The target is an acyl carrier protein from the Streptomycetaceae, one of the small proteins that hold growing acyl chains during biosynthesis. Its binding site is largely helical, bordered by loops, and mixes nonpolar, polar and charged side chains.

Target sequence: MTDTDHEALIRLVCQVVRLMAPQQPRAVRPADRLVGDLGFHSLALVEMSFTLEGLFSLDEMAMEDARRIVRVQDIADLVREAIEEGAGQMPSDDDLSDLAERYGTVWEPVS

The binder is a 65-residue minibinder that presents two helices to this site.

Starting design: MSEEDRRGLRRIDAGFYFFNVYVEEKLEEEGEISEEDLEEIIREYEELRRMARETLEEIARKQRQ

A model of the two together, with the target as the first chain:
């Protein structure tokens, strides 16, 4: 994965996490802590993990090999590694629109 | 074991994993835990227990059919 693709992935992950964050923050940054900064409870993290699995088509083995996930960057690292190993893929625009609709909004593409 | 049953068990496993993440973050953030923090942690655990029970009851119901 090129550096440009990596940066785009990080931005995508931040926007997806923003949709699911309980406090609906205006922005999510890679350094934000899921619990301490974004307010996720344990069951919200479970629901997000399964949503991400479906969104990025993650292999179950990739999810089991996850490092300790504390920050948004940790999610981005997990997804990047899965895609690089062929155990996941980028979502389509339709996938992202469907996700945004579930959270009552419209997906705004990131350039 | 069906794929649906296995997915339910994975959900329970993820629940315990993220409960530990939640508790560790609260401990690091606070330094000292208040009684209110303890009650919040217990409520999180009770929600996890409820989710696990519902999952296991669903599996048991399907086995009786």
């Amino acid at each position: 994965m090129t550096d440009t693709d990596h940066e785009a992935l990080i931005r995508l992950v931040c926007q997806v996490v923003r949709l699911m964050a309980p406090q609906q923050p205006r922005a999510v940054r890679p350094a934000d802590r899921l619990v301490g900064d974004l307010g996720f409870h344990s069951l919200a993290l479970v629901e997000m993990s399964f949503t991400l699995e479906g969104l990025f088509s993650l292999d179950e083995m990739a999810m089991e090999d996850a490092r300790r996930i504390v920050r948004v960057q940790d999610i981005a690292d997990l997804v990047r590694e899965a895609i690089e190993e062929g155990a996941g893929q980028m979502p389509s625009d339709d996938d992202l629109s469907d996700l945004a609709e579930r959270y009552g909004t419209v997906w705004e593409p990131v350039s | 074991m069906s794929e649906e049953d296995r997915r339910g068990l994975r959900r329970i496993d993820a629940g315990f994993y993220f409960f530990n993440v939640y508790v560790e973050e609260k401990l690091e953030e606070e330094g000292e835990i208040s009684e209110e923090d303890l009650e919040e942690i217990i409520r999180e655990y009770e929600e996890l227990r409820r989710m696990a029970r519902e999952t296991l009851e669903e599996i048991a119901r399907k086995q009786r059919q």

All structures and binding effects described here come from computation, and none has been measured. Each trial makes one or more swaps in the binder and is compared with the best design so far.

What happens with p.Phe18Met, where the binder's first helix lays a ring against the target's Ser42, Leu45, Val46 and Ser49? Predicted affinity falls, and the starting design stays. Methionine reaches only Leu45 and Val46, and the binder's Tyr17 loses its hydrogen bond to the backbone of target Ile69. A thin, flexible chain probably covers this patch less well than a ring.

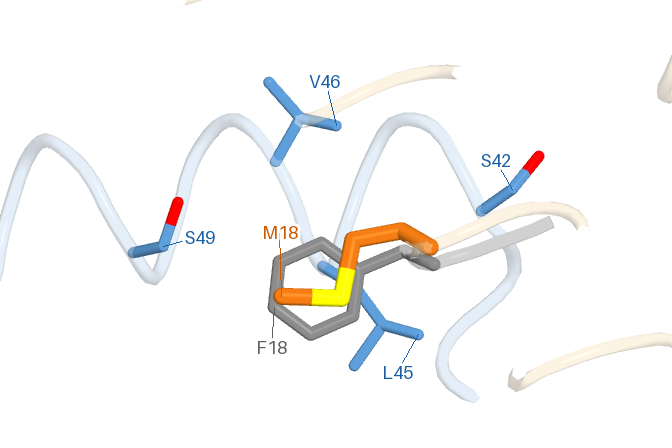
The p.Phe18Met swap beside target Ser42, Leu45, Val46 and Ser49, with the old side chain gray, the new one orange and target residues blue. Each close-up shows one of several predicted models, with close polar atoms joined by dashes; a bond that most other predictions lack is treated as absent in the text.

What about p.Arg11Lys, p.Phe19His and p.Glu44Ser together? Arg11 forms a salt bridge with target Glu47 and rests on Phe50, while Phe19 grazes target Ser42. On the second helix, Glu44 lies against target His41 and hydrogen-bonds to Ser42's side chain and backbone. Predicted affinity holds about level, so the swaps are dropped. Lys11 meets Val46 and Phe50 without the salt bridge, His19 hydrogen-bonds to Ser42, and Ser44 keeps the Ser42 bonds but leaves His41. Gains and losses may cancel.

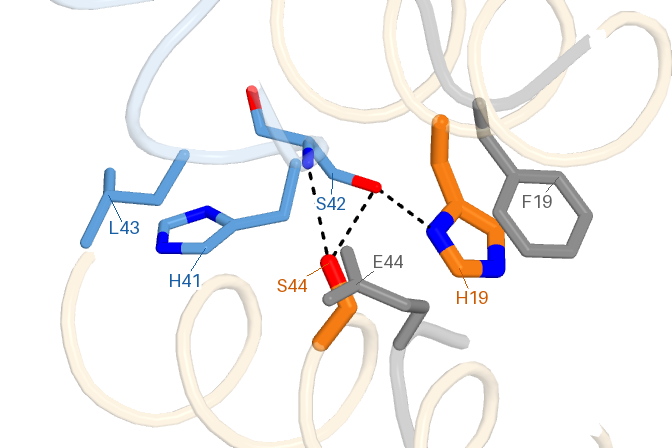
The p.Glu44Ser and p.Phe19His swaps near target His41, Ser42 and Leu43.

Suppose that same Glu44, beside target His41 and Ser42, is shortened by p.Glu44Asp alone? Predicted affinity rises, and this becomes the best design so far. Aspartate keeps the hydrogen bonds and sits against Ser42, while the binder's Met51 now meets target Leu43. The shorter side chain may let the second helix settle closer.

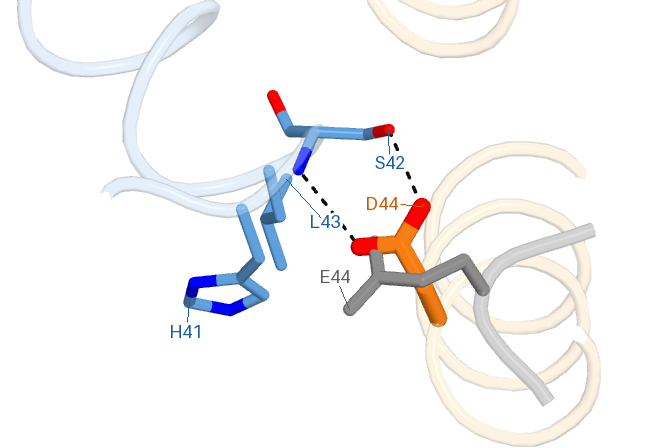
The p.Glu44Asp swap near target His41, Ser42 and Leu43.

How do p.Arg7Gln and p.Val21Phe fare, when Arg7 now leans on target Phe50 and Val21 only brushes target Ile69? The pair raises predicted affinity and is carried forward. Gln7 hydrogen-bonds to target Glu60, and Phe21 spreads over target Val35, Leu45, Ile69 and Val70. The binder's Tyr17 gains target Met63 but loses a hydrogen bond to Arg67's backbone. Filling a nonpolar patch with a ring is an appealing explanation, though the swaps cannot be credited separately.

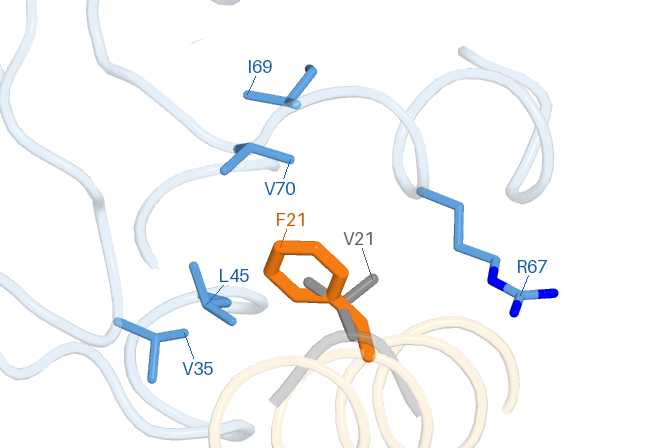
The p.Val21Phe swap among target Val35, Leu45, Arg67, Ile69 and Val70.

What follows from p.Ala14Leu, p.Asp44Gln and p.Tyr45Ala? Ala14 touches target Val46 and Met63, Asp44 sits by target His41 and hydrogen-bonds to Ser42, and Tyr45 has no lasting contact. Predicted affinity rises, and all three swaps join the best design so far. Leu14 rests on Phe50 and Met63, Gln44 preserves the Ser42 bonds and the His41 contact, and Ala45 stays clear of the target. The binder's Tyr17 also reaches target Ala66. Leucine may fill nonpolar space that alanine leaves open, but its share is uncertain.

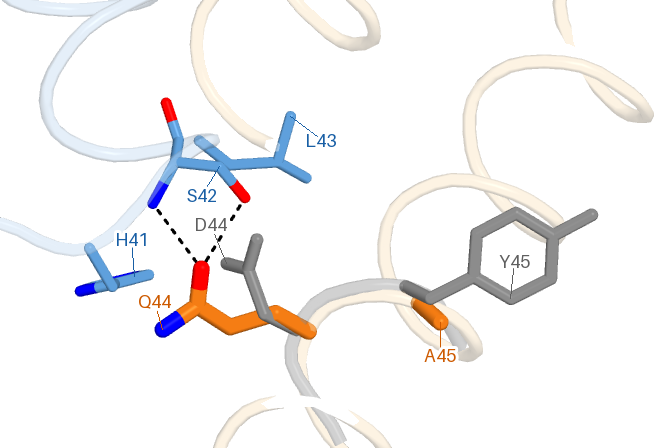
The p.Asp44Gln and p.Tyr45Ala swaps with target His41, Ser42 and Leu43.

Where do p.Arg10Asp, p.Tyr17Arg and p.Phe18Val lead? Arg10 forms salt bridges with target Glu53 and Glu60 and lies on Phe50. Tyr17 covers target Met63, Ala66 and Arg67, and Phe18 covers Ser42, Leu45 and Val46. Predicted affinity falls sharply, and the set is discarded. The variant cannot be placed reliably on the target, so its contacts are unknown. An acid facing acids, along with the loss of two rings, could plausibly undo the interface.

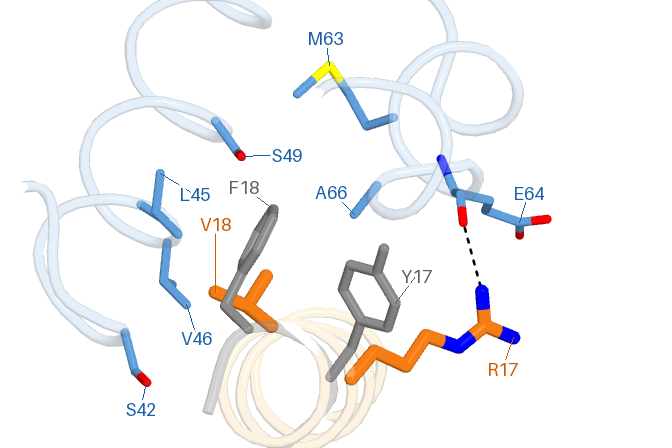
The p.Phe18Val and p.Tyr17Arg swaps with target Ser42, Leu45, Val46, Ser49, Met63, Glu64 and Ala66.

And p.Gln7Glu, p.Arg11Tyr and p.Phe18Arg? Gln7 hydrogen-bonds to target Glu60, Arg11 pairs with target Glu47 and touches Phe50, and Phe18 lies over Ser42, Leu45 and Val46. The result is a large fall in predicted affinity, and none is kept. Glu7 loses the hydrogen bond, and Tyr11 lies on Val46, Glu47 and Phe50 with no salt bridge. Arg18 keeps the ring's neighbors and bonds to the backbone of target Ala66. The likely costs are more negative charge near target acids and a charge on a mostly nonpolar patch.

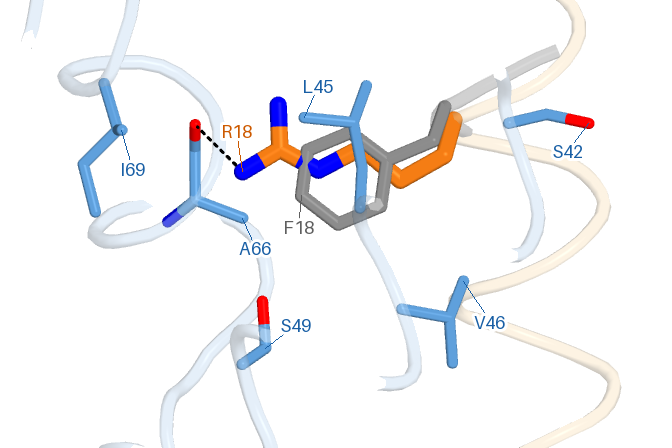
The p.Phe18Arg swap with target Ser42, Leu45, Val46, Ser49, Ala66 and Ile69.

Does p.Glu29Met matter, at the end of the first helix where Glu29 skims target Gly36? Predicted affinity is essentially unchanged, and the glutamate stays. Methionine does settle against Gly36, but a small contact at the rim seems to add little.

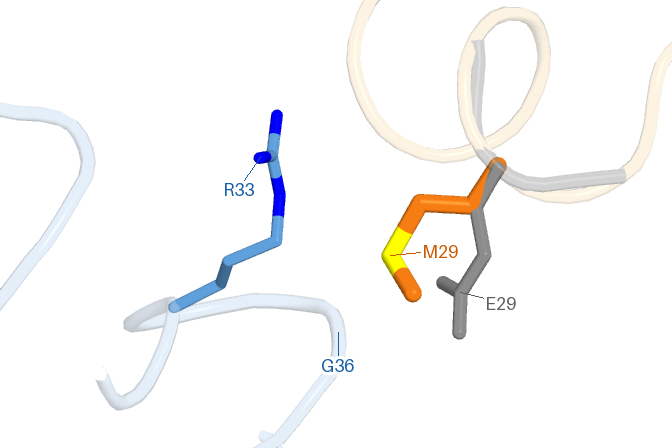
The p.Glu29Met swap near target Arg33 and Gly36.

What do p.Leu14Trp and p.Glu47Tyr do, given that Leu14 sits on target Phe50 and Met63, and the binder's Glu47 on target Leu43? Predicted affinity falls steeply, and both are rejected. Trp14 extends to target Glu64, Ala66 and Arg67 as well, while Tyr47 still meets Leu43. The binder's Asp13 and Tyr17 gain polar links to Arg67, but Tyr17 leaves Met63 and Ala66. Tryptophan may crowd its neighbor out, though this trial cannot divide the blame.

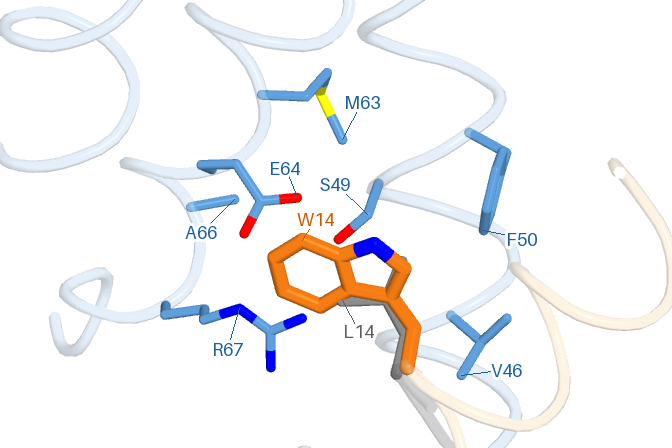
The p.Leu14Trp swap with target Val46, Ser49, Phe50, Met63, Glu64, Ala66 and Arg67.

How does p.Arg10Ile play out, replacing the arginine that lies on target Phe50 and pairs with Glu53 and Glu60? Down goes predicted affinity, by a wide margin, so arginine stays. Isoleucine hardly reaches Phe50 or Glu60 and cannot form salt bridges. The binder's Gln7 also loses its bond to Glu60, and its Met51 leaves target Leu43. This acidic corner appears to need both length and positive charge.

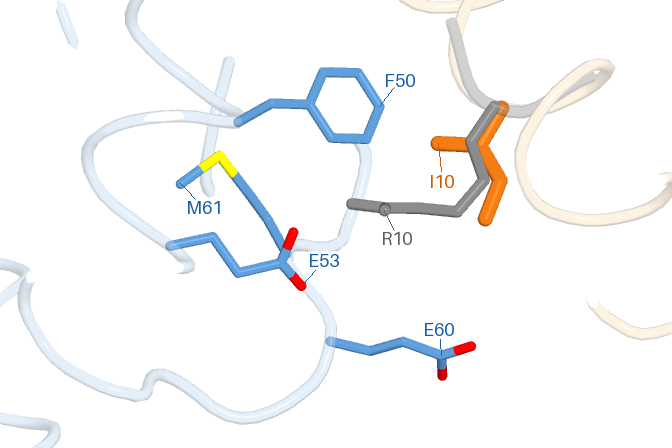
The p.Arg10Ile swap with target Phe50, Glu53, Glu60 and Met61.

What of p.Asp13Leu, where the aspartate makes only glancing contact with target Met63? Predicted affinity falls, and the swap is set aside. Leucine does rest against Met63, so the contacts do not explain the loss.

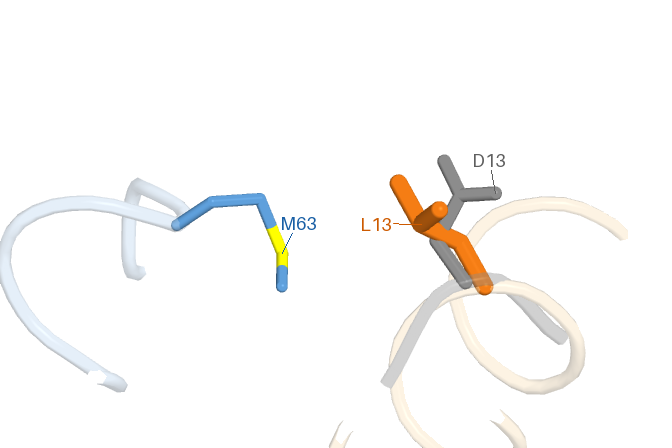
The p.Asp13Leu swap beside target Met63.

What does p.Glu47Tyr do by itself, at the binder position that touches target Leu43? It lowers predicted affinity and is not kept. Tyrosine still meets Leu43, but the binder's Met51 no longer does, so the ring may get in its way. The fall is smaller than when p.Leu14Trp accompanies it, which suggests that the tryptophan carries its own cost.

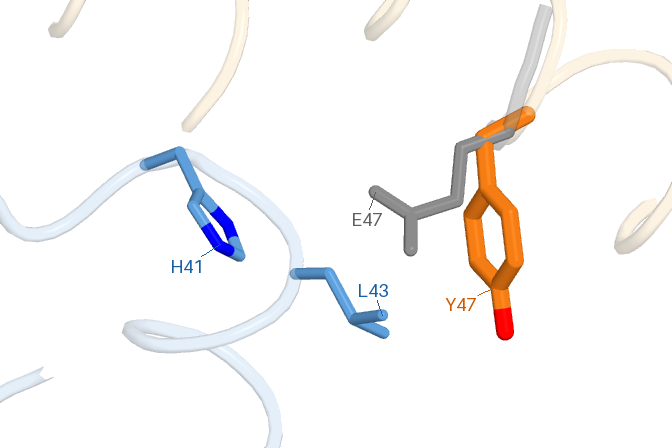
The p.Glu47Tyr swap near target His41 and Leu43.

How about p.Arg10Tyr, p.Tyr17Trp and p.Gln44Thr? Arg10 holds target Glu53, Glu60 and Phe50, Tyr17 covers target Met63, Ala66 and Arg67, and Gln44 touches target His41 and hydrogen-bonds to Ser42. Predicted affinity falls a long way, leaving the best design so far in place. Tyr10 lies on Phe50 and Glu60 and bonds to the backbone of target Met61, but the salt bridges are gone. Trp17 keeps the same neighbors, while Thr44 scarcely reaches His41 or Ser42. The lost polar links at both ends probably outweigh the new bond.

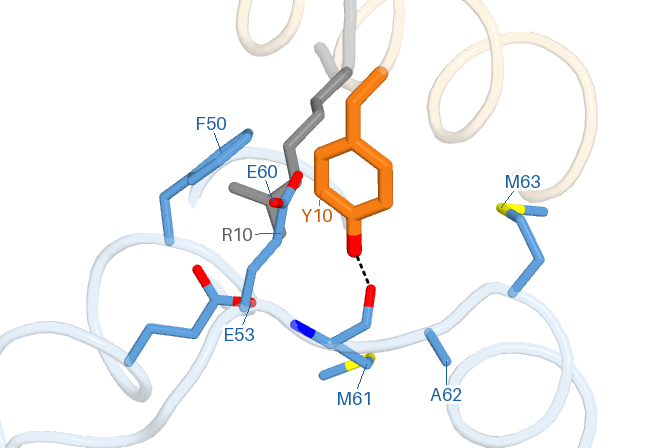
The p.Arg10Tyr swap with target Phe50, Glu53, Glu60, Met61, Ala62 and Met63.

What comes of p.Phe18Glu, in place of the ring on target Ser42, Leu45 and Val46? There is a fall in predicted affinity, and phenylalanine stays. Glutamate touches the same residues, but burying a carboxylate against leucine and valine probably costs it favorable contact with water. Having the same neighbors does not mean suiting them equally well.

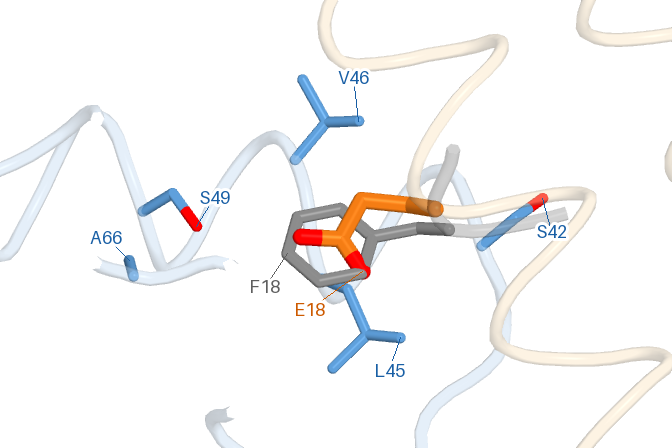
The p.Phe18Glu swap with target Ser42, Leu45, Val46, Ser49 and Ala66.

What effect has p.Glu28Ala, where the glutamate only just reaches target Arg33? Predicted affinity stays about where it is, and the swap is not adopted. Alanine makes no lasting contact, which suggests that this edge position contributes little.

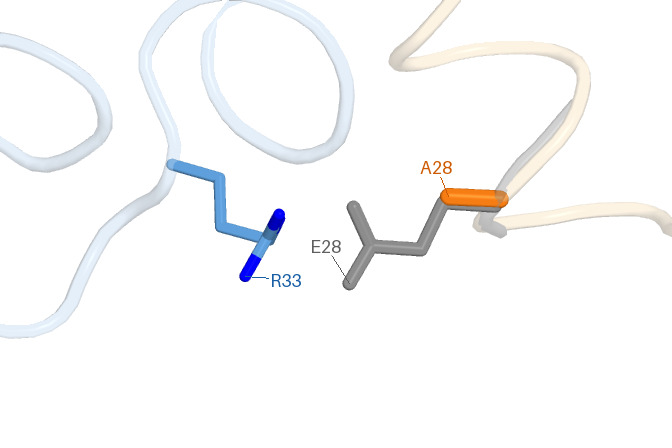
The p.Glu28Ala swap near target Arg33.

Now what about p.Phe19Trp with p.Phe21Glu, when Phe19 grazes target Ser42 and Phe21 lies on target Val35, Leu45 and Val70? Predicted affinity falls, and neither is retained. Trp19 remains at the margin, and Glu21 finds no stable partner. The binder's Tyr22 leaves target His41, and its Glu25 loses Val35 and a salt bridge to target Arg33. Despite some new contacts further up the helix, vacating the nonpolar patch probably loosens this end.

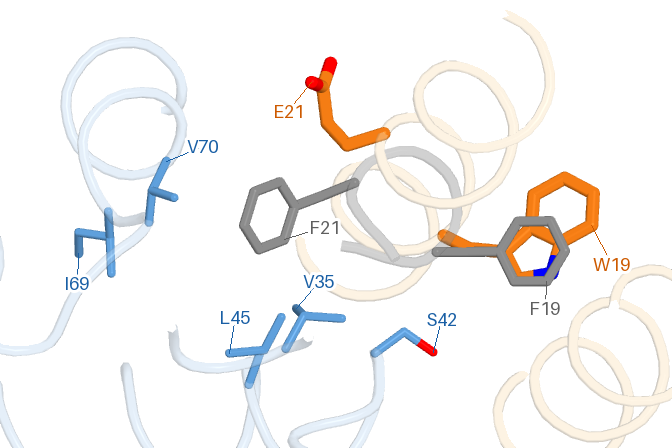
The p.Phe21Glu and p.Phe19Trp swaps with target Val35, Ser42, Leu45, Ile69 and Val70.

What happens on the second helix with p.Glu47His and p.Leu48Tyr, where Glu47 rests on target Leu43 and Leu48 brushes it? Predicted affinity falls heavily, and the pair is dropped. His47 and Tyr48 meet Leu43 much as the old residues do, so the contacts leave this result unexplained.

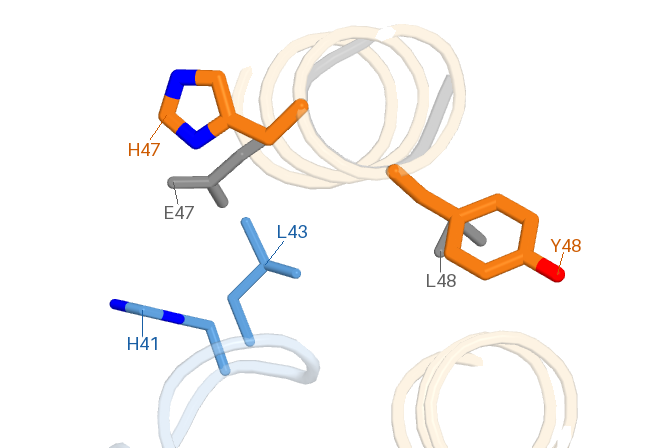
The p.Glu47His and p.Leu48Tyr swaps near target His41 and Leu43.

And if the binder's Glu47, against target Leu43, undergoes p.Glu47Pro? Predicted affinity falls, so glutamate remains. Proline keeps the Leu43 contact but lacks the backbone NH that a helix uses, and may distort it. Since variants with tyrosine or histidine here also lose ground, glutamate may offer something beyond that contact.

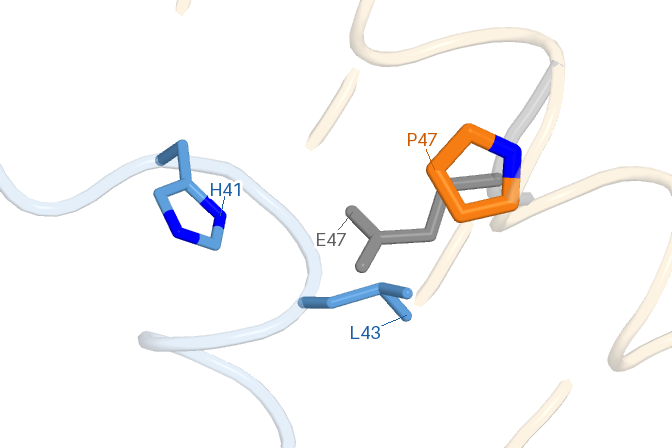
The p.Glu47Pro swap near target His41 and Leu43.

What results from p.Leu14Tyr, p.Glu25Ile and p.Glu29Asn? Leu14 sits on target Phe50 and Met63, Glu25 pairs with target Arg33 and touches Val35, and Glu29 skims target Gly36. The fall in predicted affinity is large, and the swaps are discarded. No trustworthy binding arrangement emerges, so any reason is tentative. A large ring at position 14 may fit poorly, as suspected for tryptophan, and isoleucine cannot pair with Arg33.

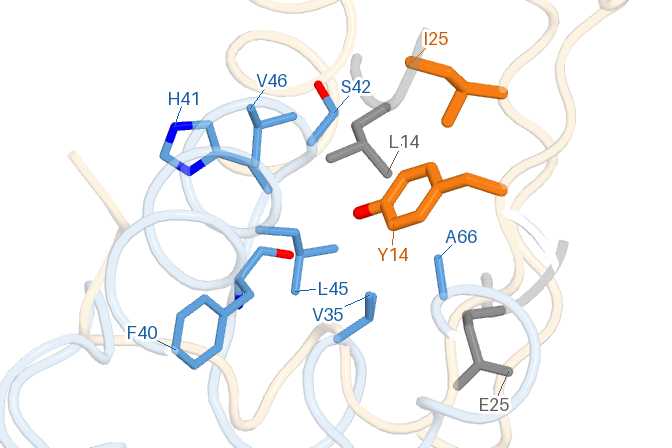
The p.Leu14Tyr and p.Glu25Ile swaps, laid onto the earlier design's pose, with target Val35, Phe40, His41, Ser42, Leu45, Val46 and Ala66.

The best design overall comes from the fifth trial and differs from the start by p.Arg7Gln, p.Ala14Leu, p.Val21Phe, p.Glu44Gln and p.Tyr45Ala. Its predicted affinity is far higher than the starting design's, and its interface is modelled with confidence.

Final design: MSEEDRQGLRRIDLGFYFFNFYVEEKLEEEGEISEEDLEEIIRQAEELRRMARETLEEIARKQRQ

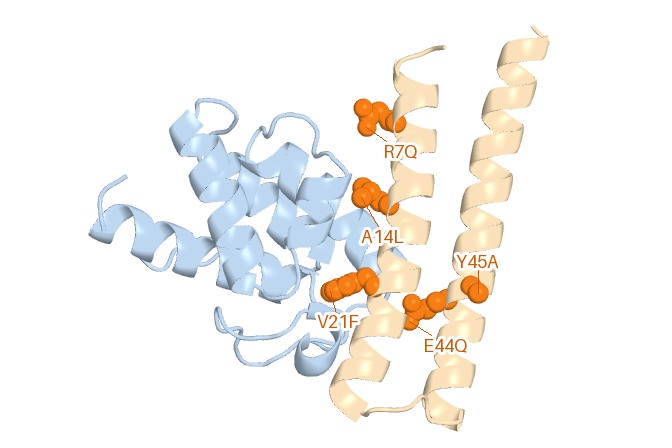
The final complex, with the target pale blue, the binder pale orange and the side chains that differ from the start as orange spheres.

For this target, the predictions favor a first helix with a nonpolar face and matching charges at its ends. Single swaps give the clearest support to the binder's Arg10, long and positive beside target Glu53 and Glu60, and its Phe18, a ring over target Leu45 and Val46. Support from combined swaps extends to a medium-sized Leu14 on target Phe50 and Met63, an aromatic Phe21 on Val35, Leu45 and Val70, and a neutral Gln7 bonding to Glu60. The binder's Tyr17 and Tyr22 extend the face, while its Arg11 and Glu25 pair with target Glu47 and Arg33.

On the second helix, the predictions favor a polar residue at position 44 that can hydrogen-bond to target Ser42, such as aspartate or glutamine, with the binder's Glu47 and Met51 left against target Leu43. They argue against removing the charge at binder position 10, putting charges at 18 or 21, placing large rings at 14, and using rings or proline at 47. Extra nonpolar contact at the rim, at positions 13 and 29, brings no predicted gain.